# Mutating a nanobody against a DUF429 domain-containing protein

The target, a DUF429 domain-containing protein from Hyphomicrobiales (possibly one domain of it): MIFLGFDPGGAKGFGCCALGPSSISVTTKSSVAEALQWAITQSGDEPPFAAGIDTLLHWSDGPSGWRHADNFLKIAYPDAISSVMSPNSLFGAMAVGGVGLAIRLRRRWPDIVLTETHPKVLFHALRGARYTKTDIPLAFEWFMTRTKLSACEIRNEHELDALISAWAAREGILNNWRDLCEPSSPDMIFPAGPVCYFWPEVREEPGDPNE

The starting binder, a nanobody of 126 residues: QVQLVESGGGLVQPGGSLRLSCAASGSTSTPLLRGWYRQAPGKQRELVAHIERSDYIYYADSVKGRFTISRDNAKNTVYLQMNSLKPEDTAVYYCNEIRFPSPSGGGPYRGIYRSWGQGTQVTVSS

Predicted structure:
């Protein structure tokens, strides 16, 4: 089972990850087209089951512009609130690139599950602190120890964000994470079609399979 | 909405075999993923096996070579053939499916629908 992760960016960094059952590949690309071609090469004949994308894959046209997912993260993680951006403050190129990637992935692999991710807030939820550019090697080491993933190397923050995004896609599918897109509302706009926003719910006890 | 009904659980001696079945009803779309999870008392639920719409199959390392997942699309049924059963295979086995929402099903789109069966007990004991 293959899971993809992406941190969409411009010429300075488009983070890509392919998370296989026994191996991890990461790279930095410069465009949506290069990221997609790389993902096709990494997947080979096995279509990826899901992809995590570190961008806004659903929008709100409601009066506030805030999504239910944004409000959940702001309430749940007040120490990370500065990382939760208003959708109405979105940079146009970043929105087009991320949504464009989602559309191309689904065109190439019609059965692919897509999830929005927020690597920095997710990492904060796991460790109790975010990471910064100067903290990347320590954050990476902590993440690899915590998750027990196969060995890999990363070179920059975009590759770490892509790795965390691929991991969130895998865990959301395999460990029955909640979906921050639920409940749906009429204000929600899905420009790339149906997407999730997988988020962990920490439980210490065995629970209902639908928990 | 999809309803999943498991059958074929029971008590068996070590080295024995069981065949689990999971019939799906109420579906208007082909599932993306069909599979089996299990949960032993006091343990977390774990993935056992799954089959993708694309025919790719996964097995957990603990069951590989002993368990076989298969499906009959005409019957909307997935099977788990369990051979060479061990005491550590004792658990409640849950059928699981992941689907896209049907366009004719009404309501807003979701990213996926996940469905679970009620579970069937498998006990491996001498």
């Amino acid at each position: 089972m293959i899971f993809l992760g992406f941190d969409p960016g411009g010429a300075k960094g488009f983070g890509c990850c392919a998370l296989g059952p026994s191996s991890i590949s990461v790279t930095t690309k410069s465009s949506v087209a290069e990221a997609l071609q790389w993902a096709i090469t990494q997947s080979g004949d096995e279509p990826p089951f899901a992809a995590g994308i570190d961008t806004l894959l659903h929008w709100s046209d409601g009066p506030s512009g805030w999504r239910h997912a944004d409000n959940f993260l702001k309430i749940a993680y007040p120490d990370a609130i500065s990382s939760v951006m208003s959708p109405n403050s979105l940079f146009g190129a970043m929105a087009v690139g991320g949504v464009g990637l989602a559309i191309r992935l689904r065109r190439r692999w019609p059965d692919i599950v897509l999830t929005e991710t927020h690597p920095k807030v997710l990492f904060h939820a796991l460790r109790g602190a975010r990471y910064t550019k100067t903290d990347i090697p320590l954050a990476f080491e902590w993440f690899m120890t915590r998750t027990k993933l196969s060995a890999c190397e990363i070179r920059n923050e975009h590759e770490l964000d892509a790795l965390i995004s691929a991991w969130a896609a895998r865990e959301g599918i395999l460990n029955n994470w909640r979906d921050l897109c639920e409940p749906s509302s009429p204000d929600m706009i899905f420009p790339a079609g149906p997407v999730c926003y997988f988020w962990p719910e920490v439980r210490e006890e065995p629970g209902d399979p639908n928990e | 909405q999809v309803q999943l009904v498991e059958s074929g659980g029971g008590l068996v001696q070590p080295g024995g075999s069981l065949r689990l079945s999971c019939a799906a009803s109420g579906s208007t779309s082909t599932p993306l993923l069909r599979g089996w999870y299990r949960q032993a008392p006091g343990k977390q639920r774990e993935l056992v096996a799954h089959i993708e719409r694309s025919d790719y199959i996964y097995y957990a390392d603990s069951v590989k070579g002993r368990f076989t997942i298969s499906r009959d699309n005409a019957k909307n049924t997935v099977y788990l053939q369990m051979n060479s059963l061990k005491p550590e295979d004792t658990a409640v086995y849950y059928c699981n499916e992941i689907r896209f929402p049907s366009p004719s099903g009404g309501g807003p789109y979701r990213g996926i629908y996940r469905s679970w069966g009620q579970g069937t007990q498998v006990t491996v004991s001498s």

Residues are numbered sequentially along each chain, not by an antibody convention. All structures and effects on binding described here were computed, and none was measured in a laboratory.

The site consisted mostly of loops. The binder's CDR1 and CDR2 lay against target Met1, Glu46, Phe49 and Asp111. CDR3 reached target Asp111, Val113, Glu182, Pro194, Cys196 and Phe198, and joined the framework in contacting the target segment from Gly172 to Asn176. Each candidate was made by mutating the incumbent, the best design so far, and was compared with it. All mutations were in the binder.

1. The first candidate carried p.Leu32Val/p.Arg53Lys/p.Ile112Met. Leu32 had rested against target Phe49 and Asp111, Arg53 had formed a salt bridge with that aspartate, and Ile112 had packed against target Val113, Cys196 and Phe198. Predicted binding was greatly reduced, and the starting design stayed. No reliable pose emerged. Conservative substitutions still alter length and branching, which may have spoiled a close fit, but no single mutation could be blamed.

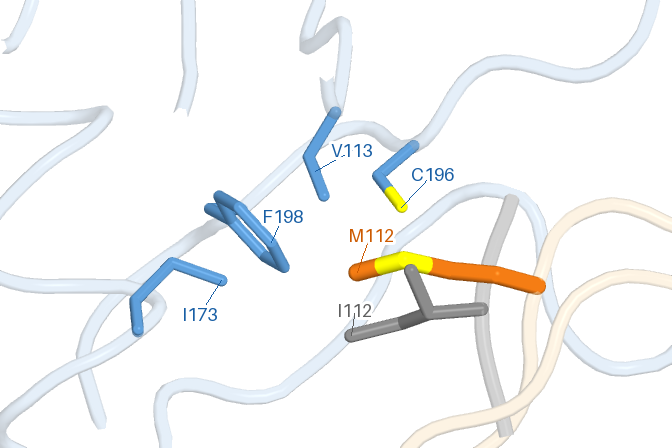
The p.Ile112Met mutation near target Val113, Cys196 and Phe198, with the old side chain gray, the new one orange and target residues blue. Here and below, any dashes link polar atoms that lie close in one sampled model; the text follows the consensus of the predictions, so the two can differ.

2. In p.Ser54Tyr/p.Tyr109Ile/p.Arg110Gln, the replaced serine had grazed target Pro47, the tyrosine had lain against target Pro194, and the arginine had paired with target Glu182. The result was a large predicted loss, and the candidate was dropped. The model could not place it with confidence. Glutamine cannot form a salt bridge, but with three changes together the cause remained open.

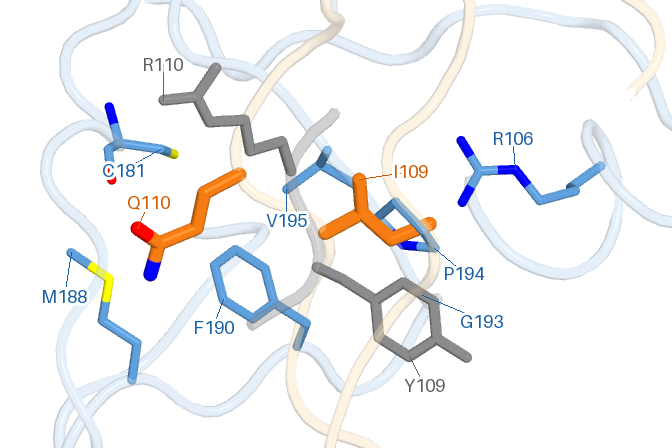
The p.Tyr109Ile/p.Arg110Gln mutations laid onto the earlier pose, near target Met188, Phe190 and Pro194.

3. The combination p.Pro108Gly/p.Tyr109Ile/p.Ile112Leu altered CDR3 residues that had brushed target Ser184, packed against target Pro194, and met target Val113, Cys196 and Phe198, respectively. By the model, it was less likely to bind and was discarded. Leu112 kept all three partners, while Gly108 and Ile109 made only glancing contacts. A more flexible loop or a subtly poorer fit of leucine could have been responsible.

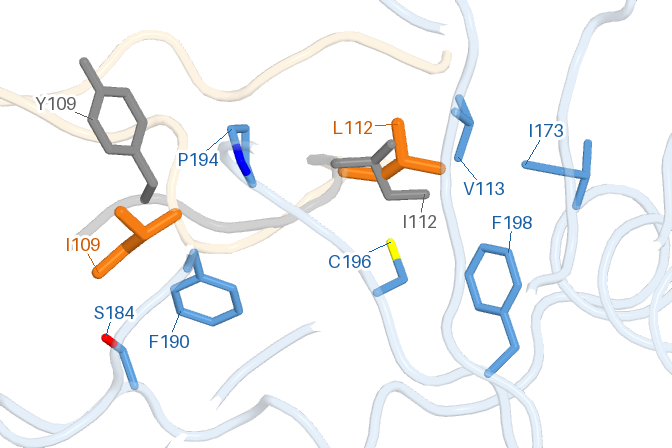
The p.Ile112Leu/p.Tyr109Ile mutations with target Val113, Phe190, Pro194, Cys196 and Phe198.

4. The mutation p.Ile98Ala shortened a CDR3 side chain that had packed against target Ile173. It was expected to reduce affinity sharply and was not kept. The complex had no dependable pose. A lone methyl group probably could not fill the space between the loop and the target's isoleucine.

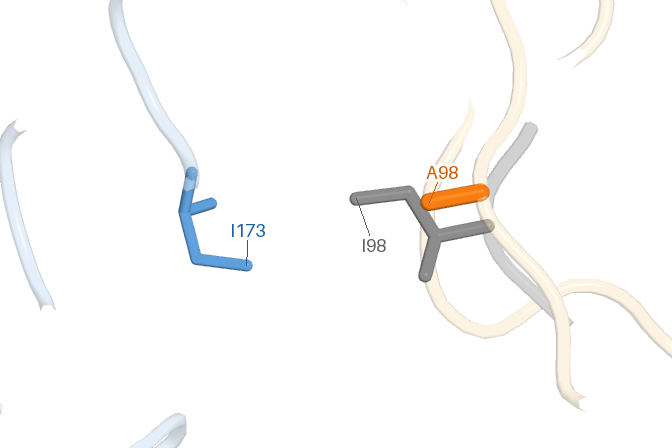
The p.Ile98Ala mutation beside target Ile173.

5. In CDR1, p.Leu33Gly removed a side chain that had lain against target Met1 and Phe49. Predicted binding fell steeply, so the incumbent stood. The position of the binder became uncertain. Glycine both removes hydrophobic surface and loosens the backbone, and either effect might have mattered.

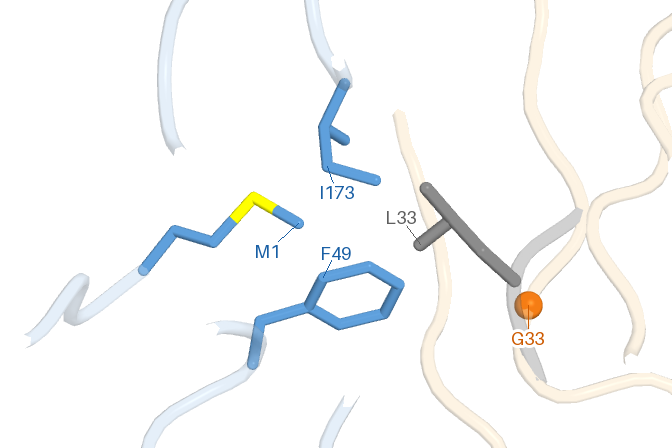
The p.Leu33Gly mutation laid onto the earlier pose, with target Met1, Phe49 and Ile173.

6. The next candidate, p.Pro108Lys, replaced the CDR3 proline that had only skimmed target Ser184. Predicted binding was improved, and this became the incumbent. Lys108 made no lasting contact with the target, so contacts did not explain the gain. Releasing the proline's backbone constraint may have let the loop settle differently.

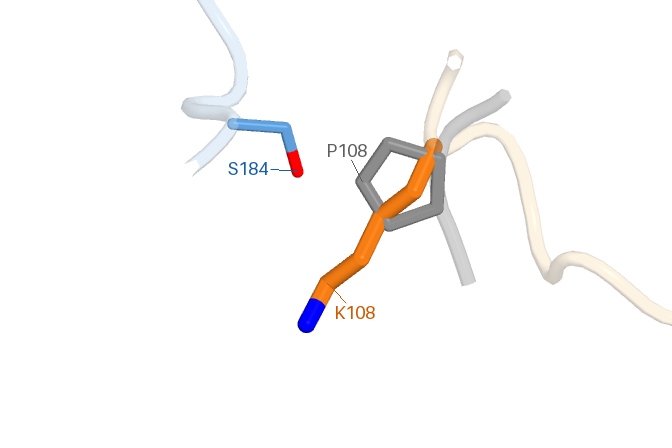
The p.Pro108Lys mutation near target Ser184.

7. With p.Leu32Phe, an aromatic ring replaced the leucine lying against target Phe49 and Asp111. The model made this candidate far less likely to bind, and it was rejected. No trustworthy pose was found. Since the candidate containing the smaller valine had also fared poorly, the position may have required leucine's particular shape.

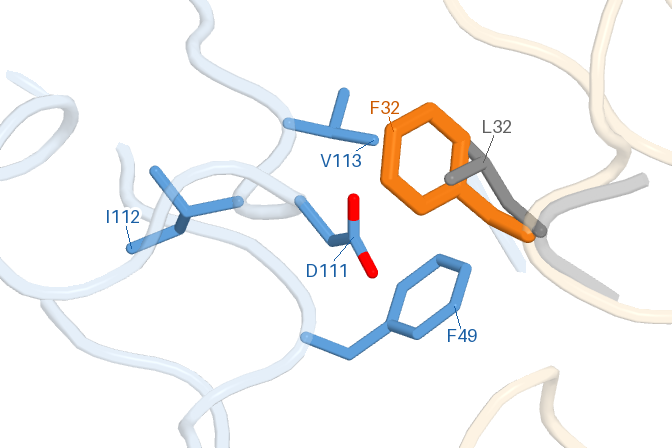
The p.Leu32Phe mutation laid onto the earlier pose, near target Phe49, Asp111 and Val113.

8. The candidate p.Ile98Val/p.Phe100Tyr/p.Tyr109Lys changed residues that had packed against target Ile173, target Asp111, and target Phe190 and Pro194, respectively. A large predicted loss ruled it out. Val98 no longer held any steady contact, and Lys109 only grazed target Pro194. Tyr100 lay against target Arg106 and Val113, with hydrogen bonds to that arginine and the backbone of Pro194. The lost packing at position 98 echoed the alanine result and was a plausible cause, though it was not isolated here.

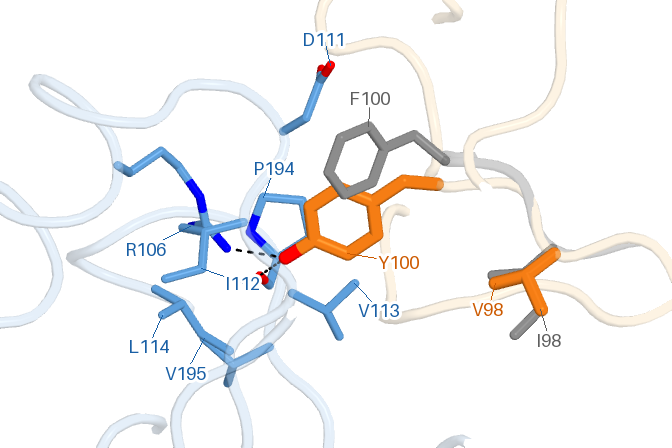
The p.Phe100Tyr/p.Ile98Val mutations with target Arg106, Asp111, Val113 and Pro194.

9. In CDR2, p.His50Leu exchanged a histidine that had rested on target Met1. It was expected to enhance affinity and was carried forward with Lys108. Leu50 touched target Met1 and Leu174 only lightly, so added packing hardly accounted for the gain. A nonpolar side chain may simply have suited these hydrophobic neighbors better than a polar ring.

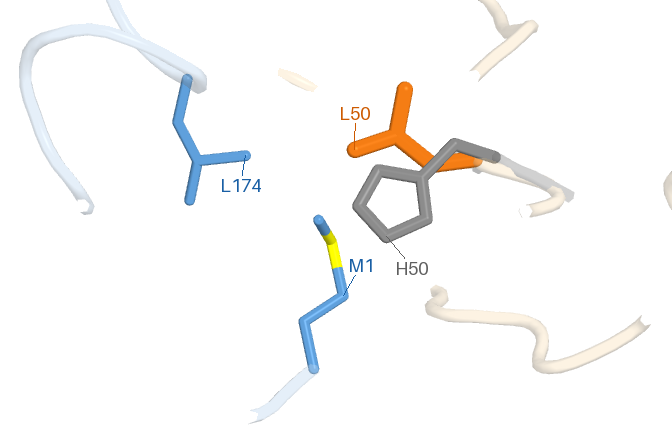
The p.His50Leu mutation with target Met1 and Leu174.

10. The mutation p.Gly111Glu added a charged side chain where CDR3 had passed lightly over target Pro194, Val195 and Cys196. Predicted binding was reduced, and the glycine stayed. Yet Glu111 formed a salt bridge with target Arg106, hydrogen-bonded to the backbone of target Leu114, and packed against target Val113, Val195 and Cys196. The cost of partly burying a charge, or of losing a backbone shape open to glycine, may have outweighed these contacts.

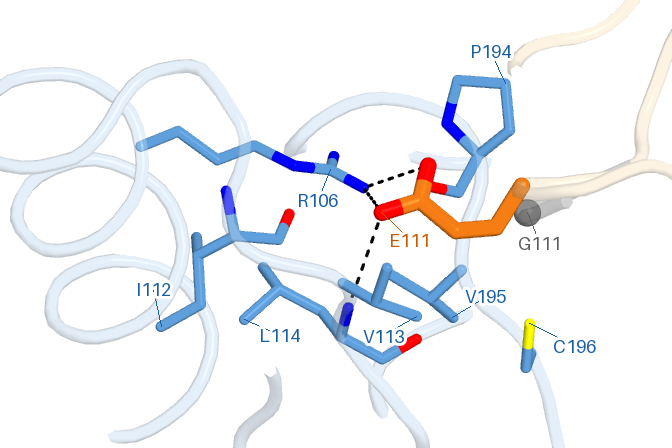
The p.Gly111Glu mutation with target Arg106, Val113, Leu114, Val195 and Cys196.

11. In p.Arg53Lys/p.Ser54Tyr/p.Tyr113Glu, only the replaced arginine had held a steady contact, packing against target Asp111 and forming a salt bridge with it. This candidate gave a predicted gain, and all three mutations entered the incumbent. Lys53 preserved both interactions, Tyr54 packed against target Pro47 and Asp111 while hydrogen-bonding to the latter, and Glu113 made no stable contact. Elsewhere, binder Tyr58 gained target Leu174, and binder Arg110 lost its salt bridge. The new tyrosine offered a plausible explanation, but credit belonged to the set. Lys53 and Tyr54 had each appeared in a rejected candidate, showing how little a group's result says about one member.

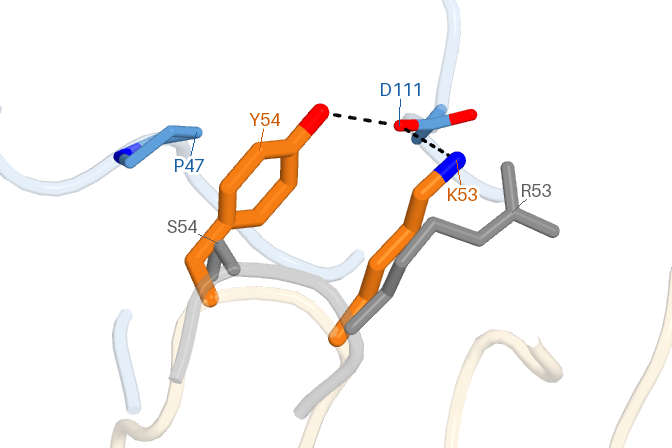
The p.Arg53Lys/p.Ser54Tyr mutations with target Pro47 and Asp111.

12. The mutation p.Ile57Thr affected a CDR2 residue with no consistent target contact. Predicted binding was essentially unchanged, and the incumbent was retained. Thr57 just brushed target Met1, suggesting a peripheral position where polarity mattered little.

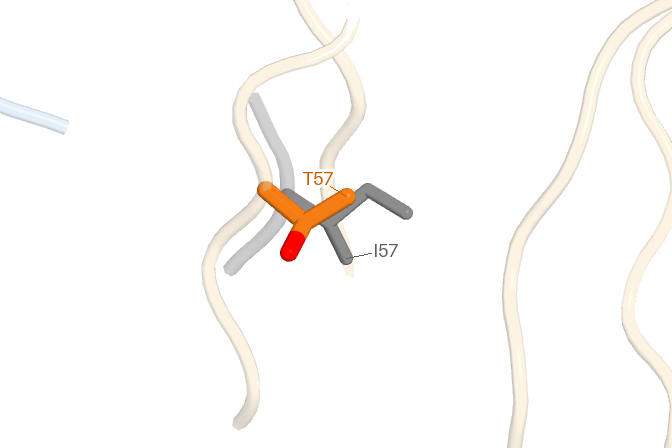
The p.Ile57Thr mutation, with no target residue close enough to be drawn.

13. With p.Ile112Gly, the binder gave up the side chain nestled against target Val113, Cys196 and Phe198. Predicted affinity dropped heavily, and the mutation was abandoned. The model settled on no convincing pose. This single change suggested that filling the hydrophobic patch helped anchor CDR3.

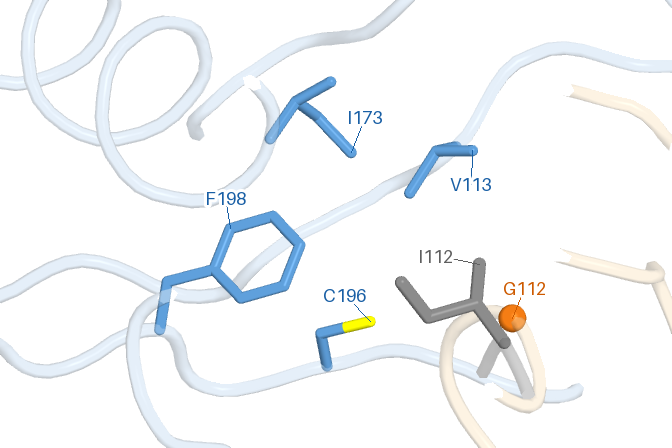
The p.Ile112Gly mutation with target Val113, Ile173, Cys196 and Phe198.

14. The candidate p.Arg114Leu replaced an arginine that had hydrogen-bonded to the backbone of target Gly172 and Ile173, and had both bonded to and packed against target Asn176. By the model, it was about as likely to bind as the incumbent, which stayed. Leu114 kept only the packing. Binder Tyr37 gained a hydrogen bond to target Asn176 and binder Leu50 packed against target Met1, which perhaps compensated.

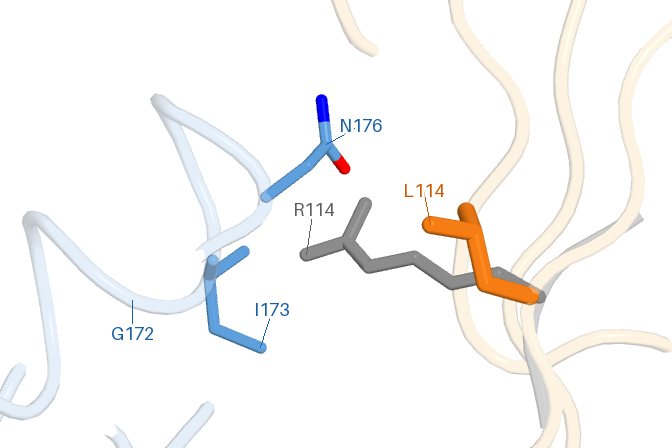
The p.Arg114Leu mutation with target Gly172, Ile173 and Asn176.

15. In p.Tyr109Glu, an acid took the place of a ring that now rested on target Phe190. There was no clear predicted gain or loss, and the tyrosine was kept. Glu109 still packed against that phenylalanine. Binder Arg110 recovered its salt bridge with target Glu182, while binder Phe100 lost contact with target Val113. These shifts may have balanced, or each may have counted for little.

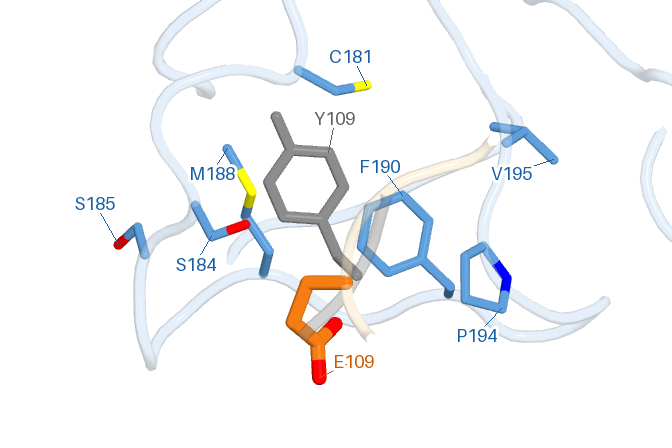
The p.Tyr109Glu mutation near target Ser184, Met188, Phe190 and Pro194.

16. The mutation p.Tyr109Gly removed altogether the same side chain from beside target Phe190. Predicted binding stayed about level, leaving the incumbent in place. Gly109 had no persistent contact, so the ring appeared dispensable in this design. That cast suspicion on the accompanying mutations in earlier candidates altered at position 109.

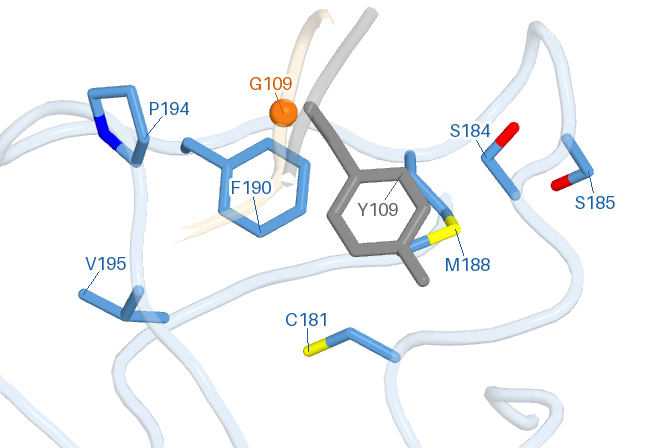
The p.Tyr109Gly mutation near target Met188, Phe190 and Pro194.

17. In CDR2, p.Glu52Asp shortened an acidic residue that had packed against target Phe49 while lying near the like charge of target Glu46. It was expected to leave affinity much the same and was not adopted. Asp52 kept the packing and no longer approached the target's glutamate, so that repulsion had probably been a minor cost.

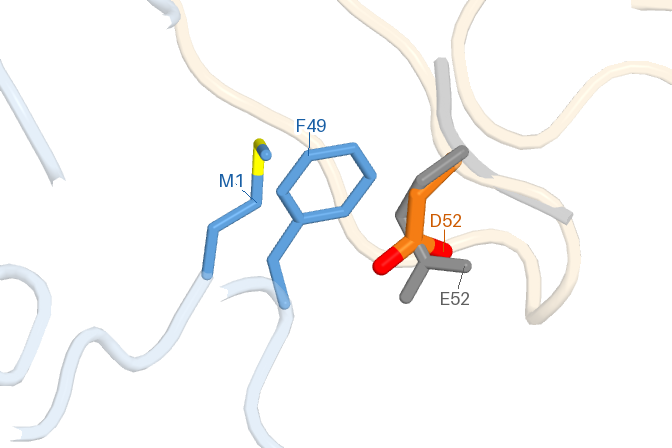
The p.Glu52Asp mutation with target Met1 and Phe49.

18. The candidate p.Leu33Trp/p.Tyr54Asp/p.Tyr58Ile changed three contacts. Leu33 had met target Met1 and Phe49, Tyr54 had engaged target Pro47 and Asp111, and Tyr58 had lain on target Leu174. Predicted binding was much reduced, and the incumbent remained. Trp33 kept only target Phe49, while Asp54 and Ile58 merely grazed target Pro47 and Leu174, respectively. Binder Ile98 also lost target Ile173, although binder Tyr56 gained target Met1 and the Arg110 salt bridge returned. Looser packing, and an acid placed near target Asp111, were likely contributors that could not be separated.

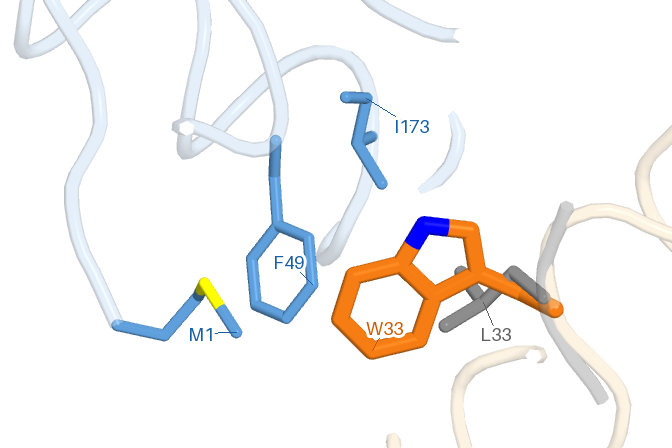
The p.Leu33Trp mutation with target Met1, Phe49 and Ile173.

The best design overall was candidate 11, which differed from the start by p.His50Leu/p.Arg53Lys/p.Ser54Tyr/p.Pro108Lys/p.Tyr113Glu. Its predicted binding was greatly improved over the start, and its interface was modelled with confidence.

Its sequence: QVQLVESGGGLVQPGGSLRLSCAASGSTSTPLLRGWYRQAPGKQRELVALIEKYDYIYYADSVKGRFTISRDNAKNTVYLQMNSLKPEDTAVYYCNEIRFPSPSGGGKYRGIERSWGQGTQVTVSS

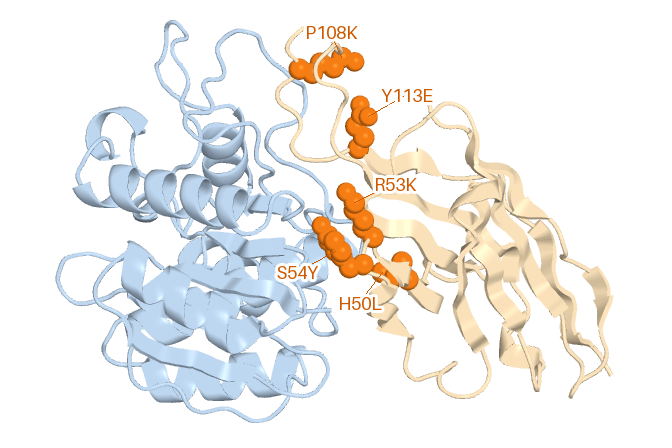
The whole final complex, with the target pale blue, the binder pale orange and the side chains that differ from the start as orange spheres.

Against this target, the predictions favored well-fitted aliphatic side chains at four binder positions: Leu32 and Leu33 against target Phe49, Ile98 against target Ile173, and Ile112 against target Val113, Cys196 and Phe198. They also favored nonpolar Leu50 near target Met1 and lysine over proline at position 108. A positive residue at 53 and a tyrosine at 54 engaged target Asp111 in the best design, although their predicted benefit was seen only together with Glu113.

Binder positions 52, 57, 109 and 114 tolerated the substitutions tested singly, and the salt bridge to target Glu182 appeared optional. The predictions argued against truncating binder residues 33, 98 or 112, enlarging residue 32 to phenylalanine, or replacing binder Gly111 with glutamate. On the whole, they favored preserving the hydrophobic fit over collecting additional polar contacts.